# Reading a nanobody's interface with an HPr protein

The target was an HPr family phosphocarrier protein from Massilicoli timonensis. The site was a mostly helical surface, where hydrophobic side chains lay among charged and polar ones. All structures and effects on binding described here were computed with a model, not measured.

Target sequence: MKKLYHRIKDPLGLHARPAAKLAELARSYACRITIHSEDRSAVATRIVDVIELGIRHGEQICIIVNGEQEETACQALIDFCQKYL

Starting nanobody (VHH) sequence: EVQLVESGGGLVRAGGSLRLSCAASLRGLSLNKYTMGWFRQDPGKEREFVAAILWRLDLPSYPDSVKGRFTISKDNARNAVYLQMNNLKPEDTAVYYCAVVKNLFRDPSAYEYWGQGTQVTVSS

The two are predicted to dock like this:
């Protein structure tokens, strides 16, 4: 199991466009990927659930990666957050 | 089947710049499910990850050793990637290989298709 933390820089938060890109990236790996903020969470591949988290600019999220490809997936998610979130 | 053609290597003084190019030949296939990237190798050593870009997401990845100095970019129309190498150092001297794999991956053992390599030499 791998965890990464990221503070949202996108002024619109984790909205529909980055949520769709995140879901696409998440589907590429043999891992369960979940997005957490405080006591709220969603599976990264489920775009509507991710949007409904209501994560805003400046909030810190935790992404949890668990599975056979967790090392590779975690690195890709770090890069993704830097570029898109 | 994927064929990769690299170009742009050469000799440059420390602090200089080079731009490497790699064009992929895909028979009717799309790069959208692929990562294209660059590795480099000194004789007798393993190939080292330099940069890669996940095609569909335009998502680049770099190791700390080159971050801020090297930039990878793509050209969808030509199925090509470019590696802009700035502020080159003697330790960047190596044979640079273009490579293709599905999904973003930094381990050279996962890459299925490789180019012939292009020599980059940085003199002090």
């Amino acid at each position: 199991m791998k965890k990464l933390y990221h503070r949202i820089k996108d002024p619109l938060g984790l909205h529909a466009r980055p949520a769709a890109k995140l879901a696409e990236l998440a589907r590429s790996y043999a891992c369960r990927i979940t997005i957490h903020s405080e006591d709220r969470s969603a599976v990264a591949t489920r775009i509507v659930d991710v949007i409904e988290l209501g994560i805003r600019h400046g909030e810190q999220i935790c992404i949890i990666v668990n599975g056979e490809q967790e090392e590779t997936a975690c690195q890709a998610l770090i890069d993704f957050c830097q570029k898109y979130l | 089947e994927v064929q990769l053609v690299e170009s742009g290597g050469g000799l440059v003084r420390a602090g200089g710049s080079l731009r490497l190019s790699c064009a992929a030949s895909l028979r009717g296939l799309s790069l959208n499910k692929y990562t294209m990237g660059w590795f480099r190798q000194d004789p007798g050593k393993e190939r080292e990850f330099v940069a890669a870009i996940l095609w569909r997401l335009d998502l680049p990845s770099y190791p700390d050793s080159v971050k801020g100095r090297f930039t990878i970019s793509k050209d969808n129309a030509r199925n090509a990637v470019y590696l802009q190498m700035n502020n080159l150092k003697p330790e960047d001297t190596a044979v640079y290989y273009c490579a293709v794999v599905k999904n973003l991956f930094r381990d050279p053992s996962a890459y299925e298709y490789w180019g012939q390599g292009t020599q980059v030499t940085v003199s002090s």

Numbering is sequential along each chain rather than by an antibody scheme, and every edit was made in the binder.

Two binder loops met the target at the start. In CDR2, Leu57 and Leu59 lay against a patch that included the target's Leu25 and Phe80. Nearby, binder Arg56 and Asp58 formed salt bridges with target Glu24 and Lys83, respectively, and binder Ser61 hydrogen-bonded to target Asp79. In CDR3, residues 103 to 106 ran from the target's Ser28 and Tyr29 across to the helix bearing Thr72 and Asp79.

## CDR3 beside the target's Tyr29

Trial 1 combined Asn103→Leu, Phe105→Tyr and Asp107→Glu in CDR3, and predicted affinity rose. Position 103 traded a hydrogen bond to the backbone of target Ser28 for packing against Ser28 and Tyr29. The ring at 105 stayed on target Thr72 and, now carrying a hydroxyl, gained a hydrogen bond to target Gln69. Position 107 had no stable contact in either form, while binder Leu59 lost its contact with target Leu25. No single edit could be credited, and all three entered the baseline, the best design so far, against which the next trial was judged.

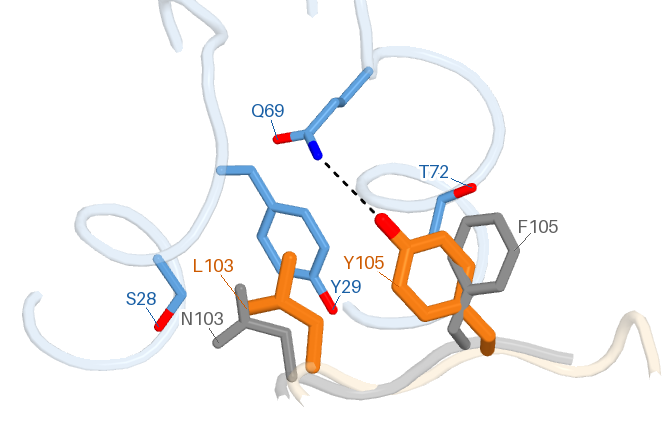
Binder edits Asn103→Leu and Phe105→Tyr, with old side chains in gray, new ones in orange, and target Ser28, Tyr29, Gln69 and Thr72 in blue. Here and below, any dashes link polar atoms that lie close in one sampled model; the text follows the consensus of the predictions, so the two can differ.

In trial 2, the CDR3 edits Leu103→Ile and Pro108→Ala scored above the baseline. Isoleucine kept the packing on target Tyr29 but not on Ser28, and neither residue at 108 engaged the target steadily. These contacts did not explain the gain, although either edit might have altered the loop's shape. Both were carried forward.

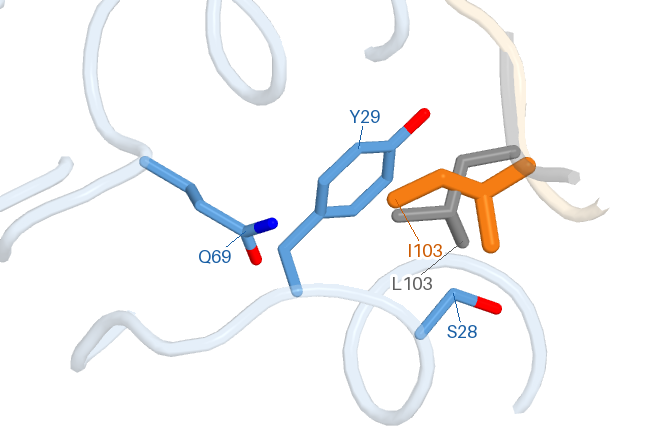
Binder edit Leu103→Ile beside target Ser28, Tyr29 and Gln69.

## CDR2 beside the target's Leu25

Leu54→Phe, in trial 3, was computed to be unfavorable. This CDR2 leucine had only grazed target Leu25, whereas the larger ring packed against it. Added hydrophobic contact often helps, but here the bulk may have been awkward to accommodate. Leu54 stayed.

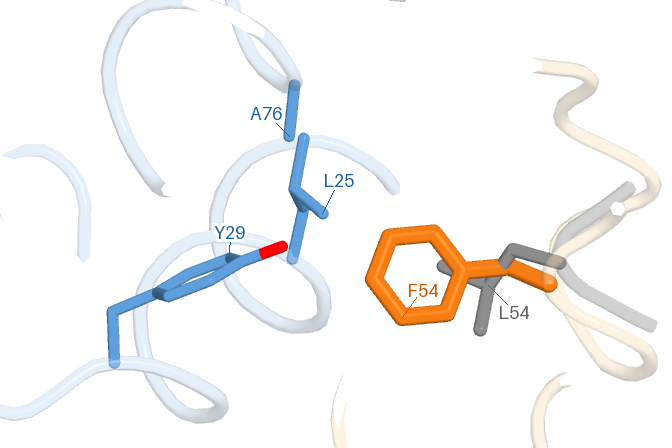
Binder edit Leu54→Phe with target Leu25, Tyr29 and Ala76.

## The stretch from the target's Ser28 to Asp79

Trial 4 made the CDR3 edits Ile103→Asn, Tyr105→Phe and Glu112→Leu, and predicted affinity fell sharply. Asparagine left target Tyr29 to rest on Ser28 and bond to its backbone. Phenylalanine still touched target Thr72 but lacked the bond to Gln69, and position 112 had no lasting contact before or after. Restoring the starting residues at 103 and 105 plausibly undid earlier gains, though a cost from Leu112 could not be excluded. None was kept.

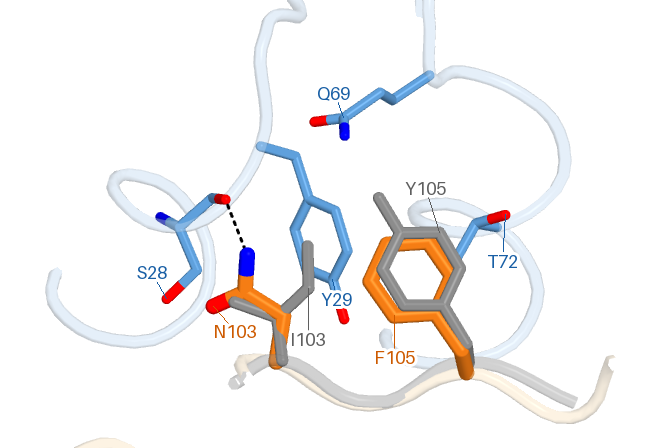
Binder edits Tyr105→Phe and Ile103→Asn with target Ser28, Tyr29, Gln69 and Thr72.

With Leu57→Gly and Ser61→Pro in CDR2 and Ile103→Gly in CDR3, trial 5 was far less likely to bind, by the model. The variant could not be placed reliably, so its contacts were unknown. In the baseline, Leu57 had packed against target Lys21, Glu24 and Leu25 and made a backbone hydrogen bond to Tyr84, while Ser61 had bonded to target Asp79 and Ile103 had touched target Tyr29. Glycine offers no side chain for packing and proline has no hydroxyl, so any of these discarded edits could have contributed.

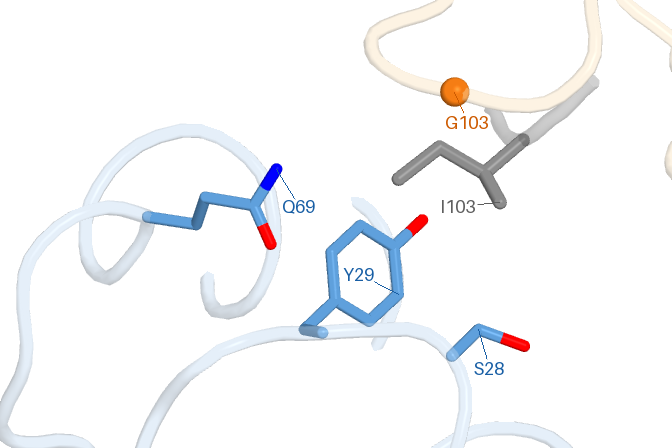
Binder edit Ile103→Gly, overlaid on the earlier design's pose, near target Ser28, Tyr29 and Gln69.

Trial 6 paired Tyr105→Lys with Arg106→Leu in CDR3 and scored far below the baseline, which stood. No dependable binding geometry emerged. Arg106 had lain against target Gln75 and formed a salt bridge with Asp79, which leucine cannot do. Lysine at 105 also removed the ring that had rested on target Thr72, and the two effects could not be separated.

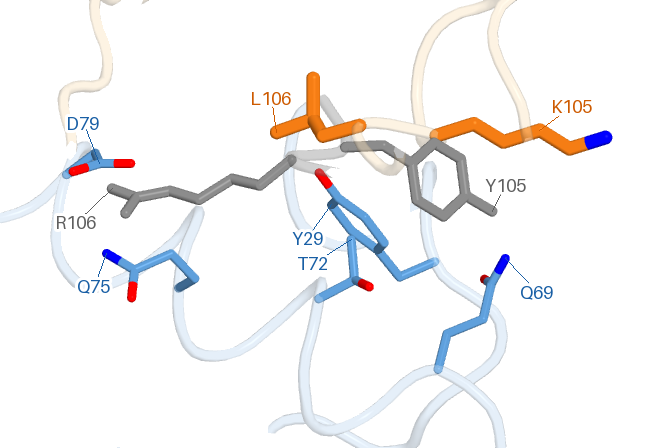
Binder edits Tyr105→Lys and Arg106→Leu, superimposed on the earlier pose, with target Gln69, Thr72, Gln75 and Asp79.

The CDR3 edits Ile103→Leu, Tyr105→Leu and Arg106→Asn made up trial 7, which was expected to be a much weaker binder. Its position on the target was again uncertain, and it was dropped. Since Leu103 had been accommodated in trial 1, suspicion fell mainly on losing the ring at 105 and the charge at 106.

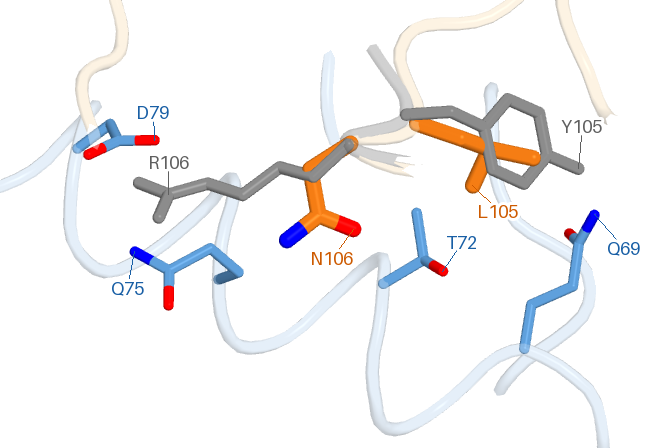
Binder edits Tyr105→Leu and Arg106→Asn, laid onto the earlier pose, with target Gln69, Thr72, Gln75 and Asp79.

Trial 8 made Tyr105→Phe alone, and predicted affinity fell. Packing on target Thr72 survived, but the hydrogen bond to Gln69 did not. Because these side chains differ only by a hydroxyl, the comparison suggested that a polar group on the ring was useful here. Tyrosine remained.

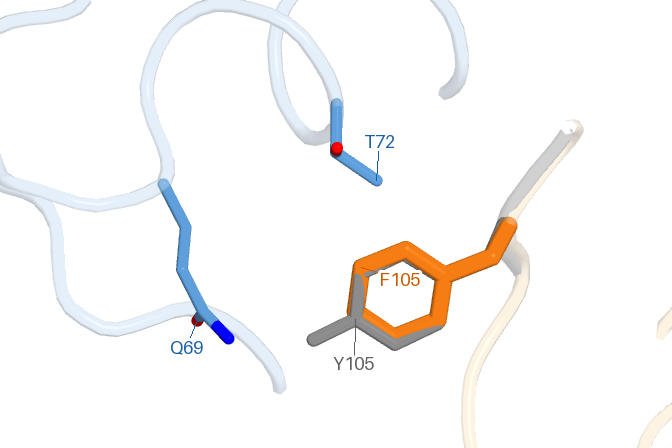
Binder edit Tyr105→Phe beside target Gln69 and Thr72.

## Along the helix bearing the target's Thr72 and Asp79

In trial 9, the CDR2 edit Leu59→Met was computed to be strongly unfavorable and was not kept. In this baseline, leucine lay against target Leu25, Asp79 and Phe80. Methionine reached the same residues and Ala76 too, so the contacts alone did not explain the drop. Its flexible, unbranched chain may have fitted less snugly or cost more to immobilize.

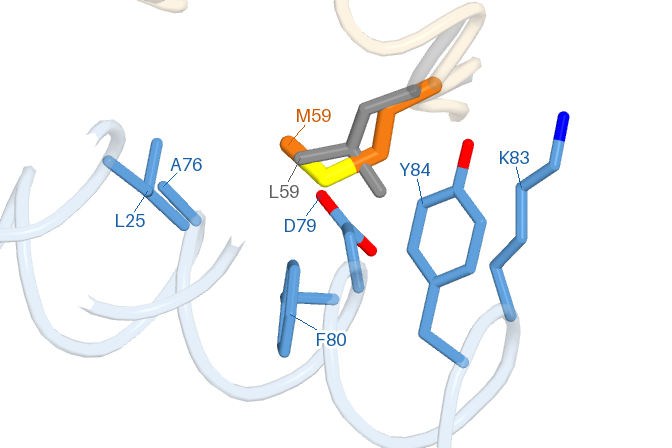
Binder edit Leu59→Met among target Leu25, Ala76, Asp79 and Phe80.

Tyr105→Leu in CDR3 put trial 10 far below the baseline. Leucine still touched target Thr72 but made no bond to Gln69. The penalty exceeded phenylalanine's, suggesting that a flat aromatic ring supplied something that hydrophobicity alone did not. The edit was set aside.

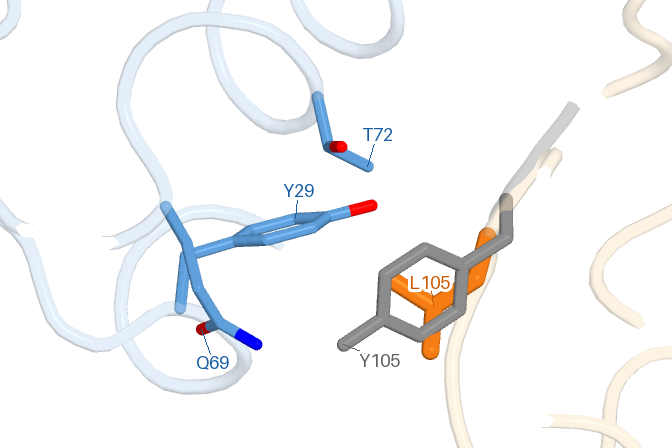
Binder edit Tyr105→Leu with target Tyr29, Gln69 and Thr72.

Trial 11 introduced Leu104→Trp in CDR3, and predicted affinity fell steeply. Leucine had sat against target Ala76 and made a backbone hydrogen bond to Tyr29. Tryptophan lost both interactions and lay on target Thr72 and Gln75 instead. The indole was probably too large for the space over Ala76, and Leu104 was retained.

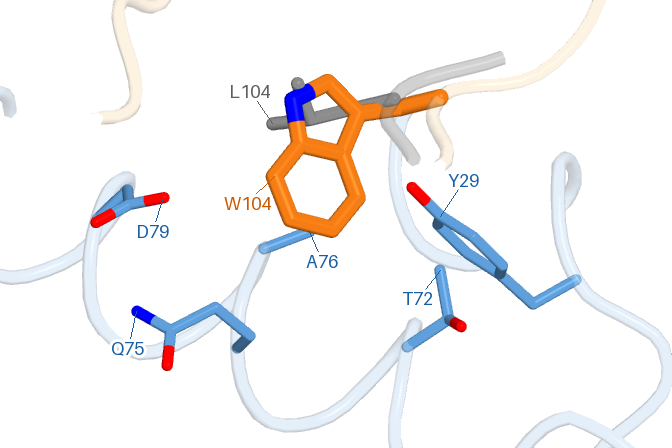
Binder edit Leu104→Trp with target Tyr29, Thr72, Gln75 and Ala76.

The CDR2 edit Ser61→Gln left trial 12 much less likely to bind, by the model. Serine had hydrogen-bonded to target Asp79, whereas the variant had no trustworthy placement. Glutamine can also donate hydrogen bonds, so its extra length was the likelier problem. Serine stayed.

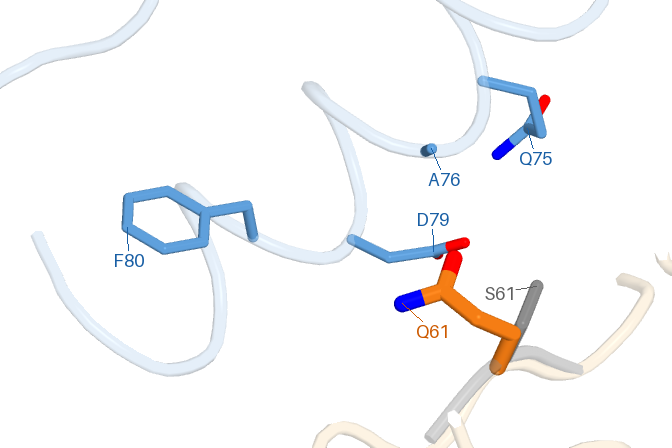
Binder edit Ser61→Gln, overlaid on the earlier pose, near target Gln75, Ala76, Asp79 and Phe80.

## Around the margins of the site

Trial 13, Val101→Ala in CDR3, was computed to be favorable. Neither residue made a persistent contact with the target, so the interface gave no direct explanation. A smaller side chain might have helped the loop settle into its bound shape. Ala101 joined the baseline.

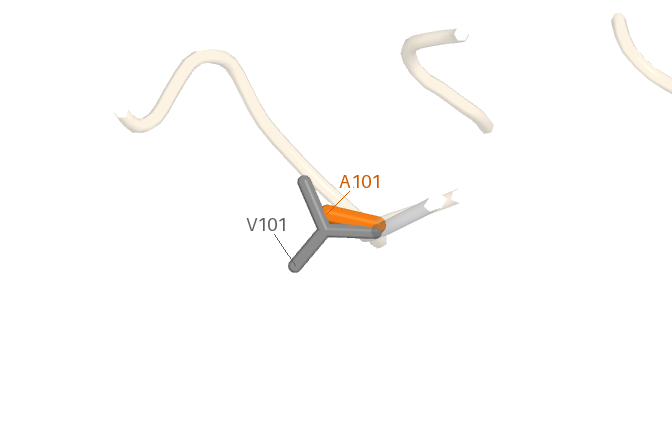
Binder edit Val101→Ala, with no target residue near enough to be drawn.

With Arg56→His in CDR2, trial 14 was expected to be a weaker binder. Both residues packed against target Glu24, but arginine's salt bridge became a hydrogen bond. Histidine is shorter and mostly uncharged at neutral pH, so it probably complemented the carboxylate less well. Arg56 was kept.

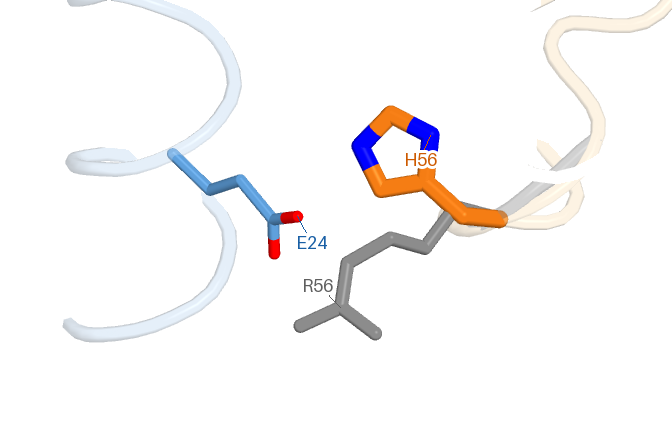
Binder edit Arg56→His beside target Glu24.

Trial 15 made Tyr105→His in CDR3, and predicted affinity rose. Histidine lay on target Thr72 without tyrosine's hydrogen bond to Gln69, so that bond was not essential, and the contacts left the gain unexplained. One reading fitted the whole series: this position preferred a ring with polar character. Tyrosine and histidine have both features, whereas phenylalanine lacks the polarity, lysine the ring, and leucine both. His105 was carried forward.

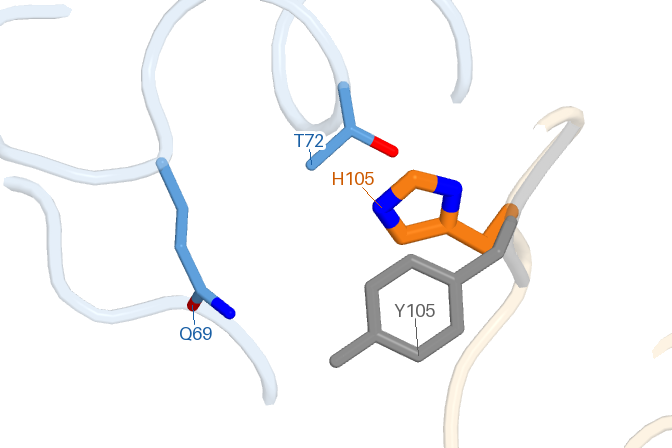
Binder edit Tyr105→His beside target Gln69 and Thr72.

## The target's Asp79 and its hydrophobic neighbors

In trial 16, the CDR2 edit Ser61→Asn scored far below the baseline. Asparagine preserved the hydrogen bond to target Asp79 and added packing there, but binder Arg106 lost its salt bridge to that same residue. Together with the glutamine result, this suggested that position 61 had to stay small for both loops to share Asp79. The edit was dropped.

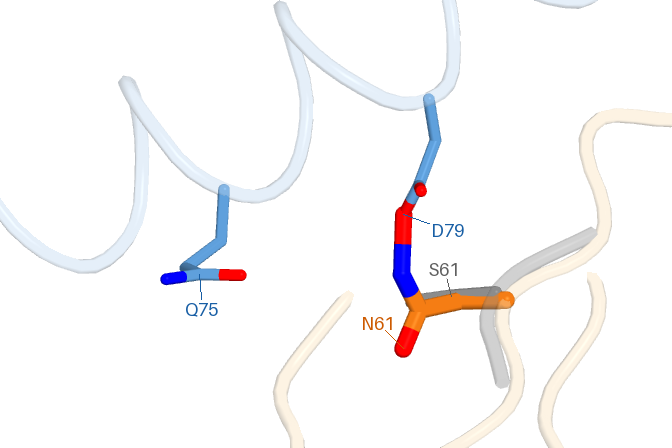
Binder edit Ser61→Asn with target Gln75 and Asp79.

Trial 17 repeated Leu59→Met on the baseline now containing Ala101 and His105, and predicted affinity fell, though less severely than in trial 9. Methionine matched leucine's contacts with target Leu25, Asp79 and Phe80, but binder Leu57 no longer touched target Glu24. The edit may have shifted its CDR2 neighbors, and leucine again remained.

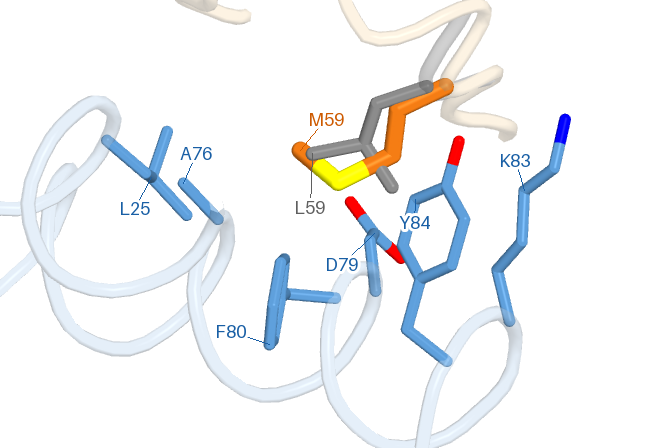
Binder edit Leu59→Met with target Leu25, Asp79, Phe80, Lys83 and Tyr84.

Leu59→Arg, in trial 18, was computed to be highly unfavorable and was discarded. The model found no convincing arrangement for the complex. Although target Asp79 offered a nearby negative charge, leucine had also lain against target Leu25 and Phe80, where burying a long, charged side chain would probably be costly.

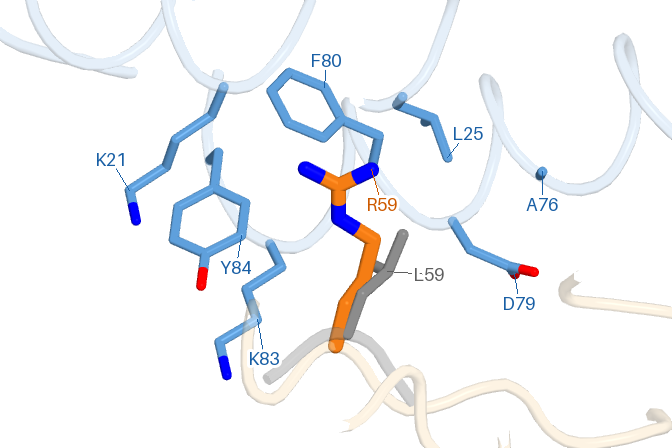
Binder edit Leu59→Arg, superimposed on the earlier pose, among target Leu25, Ala76, Asp79 and Phe80.

Trial 19 made Leu104→Lys in CDR3, giving what was expected to be a far weaker binder. Lysine kept the backbone hydrogen bond to target Tyr29, but left Ala76 to pack against Asp79 and form a salt bridge with it. The new charge pair apparently could not repay the lost hydrophobic fit. Like tryptophan, lysine had given up the Ala76 contact, and it was not adopted.

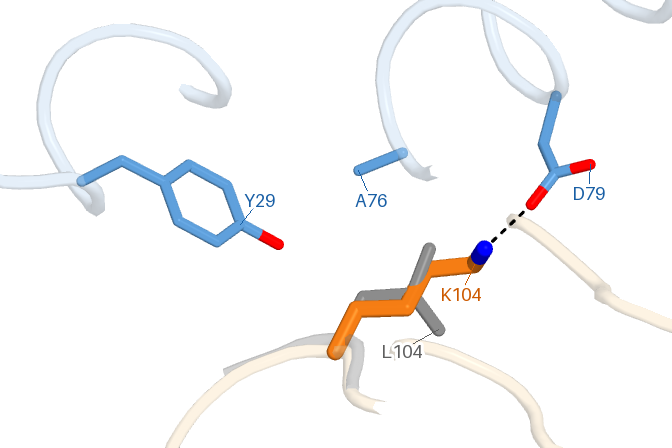
Binder edit Leu104→Lys with target Tyr29, Ala76 and Asp79.

## The interface as a whole

The best design came from trial 15 and scored far above the start. Its net edits, all in CDR3, were Val101→Ala, Asn103→Ile, Phe105→His, Asp107→Glu and Pro108→Ala, and its interface was predicted with confidence.

Final sequence: EVQLVESGGGLVRAGGSLRLSCAASLRGLSLNKYTMGWFRQDPGKEREFVAAILWRLDLPSYPDSVKGRFTISKDNARNAVYLQMNNLKPEDTAVYYCAVAKILHREASAYEYWGQGTQVTVSS

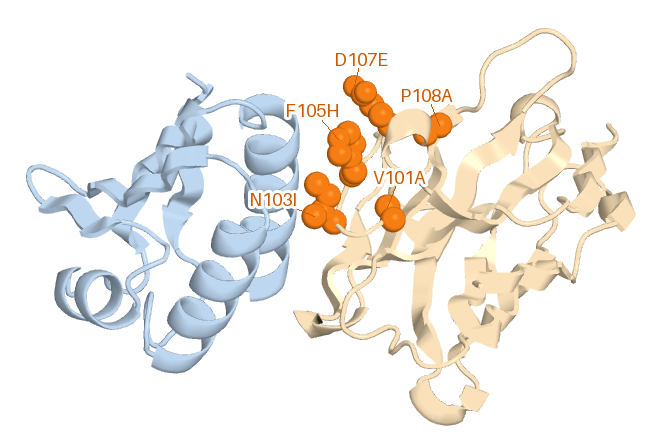
The whole final complex, with the target in pale blue, the binder in pale orange, and side chains that differ from the start as orange spheres.

Against this target, the predictions favored medium-sized hydrophobic side chains flanked by matched charges. Binder Leu57 and Leu59 covered the patch around target Leu25 and Phe80, binder Leu104 fitted against target Ala76, and binder Ile103 rested on target Tyr29. Around them, binder Arg56, Asp58 and Arg106 paired with target Glu24, Lys83 and Asp79, respectively. The model also preferred a small hydrogen-bond donor, serine, at binder position 61, a polar ring such as histidine at 105, and alanine over valine at 101. Support was less direct for positions 57, 103 and 106, which were never edited alone, and for 58, which was never edited.

The predictions argued against extra bulk at binder positions 54, 61 and 104, methionine at 59, positive charge at 59 or 104, and loss of the charge at 56 or the ring at 105. They favored preserving the fit of both loops over simply adding contacts, since several variants gained an interaction and still fell in predicted affinity.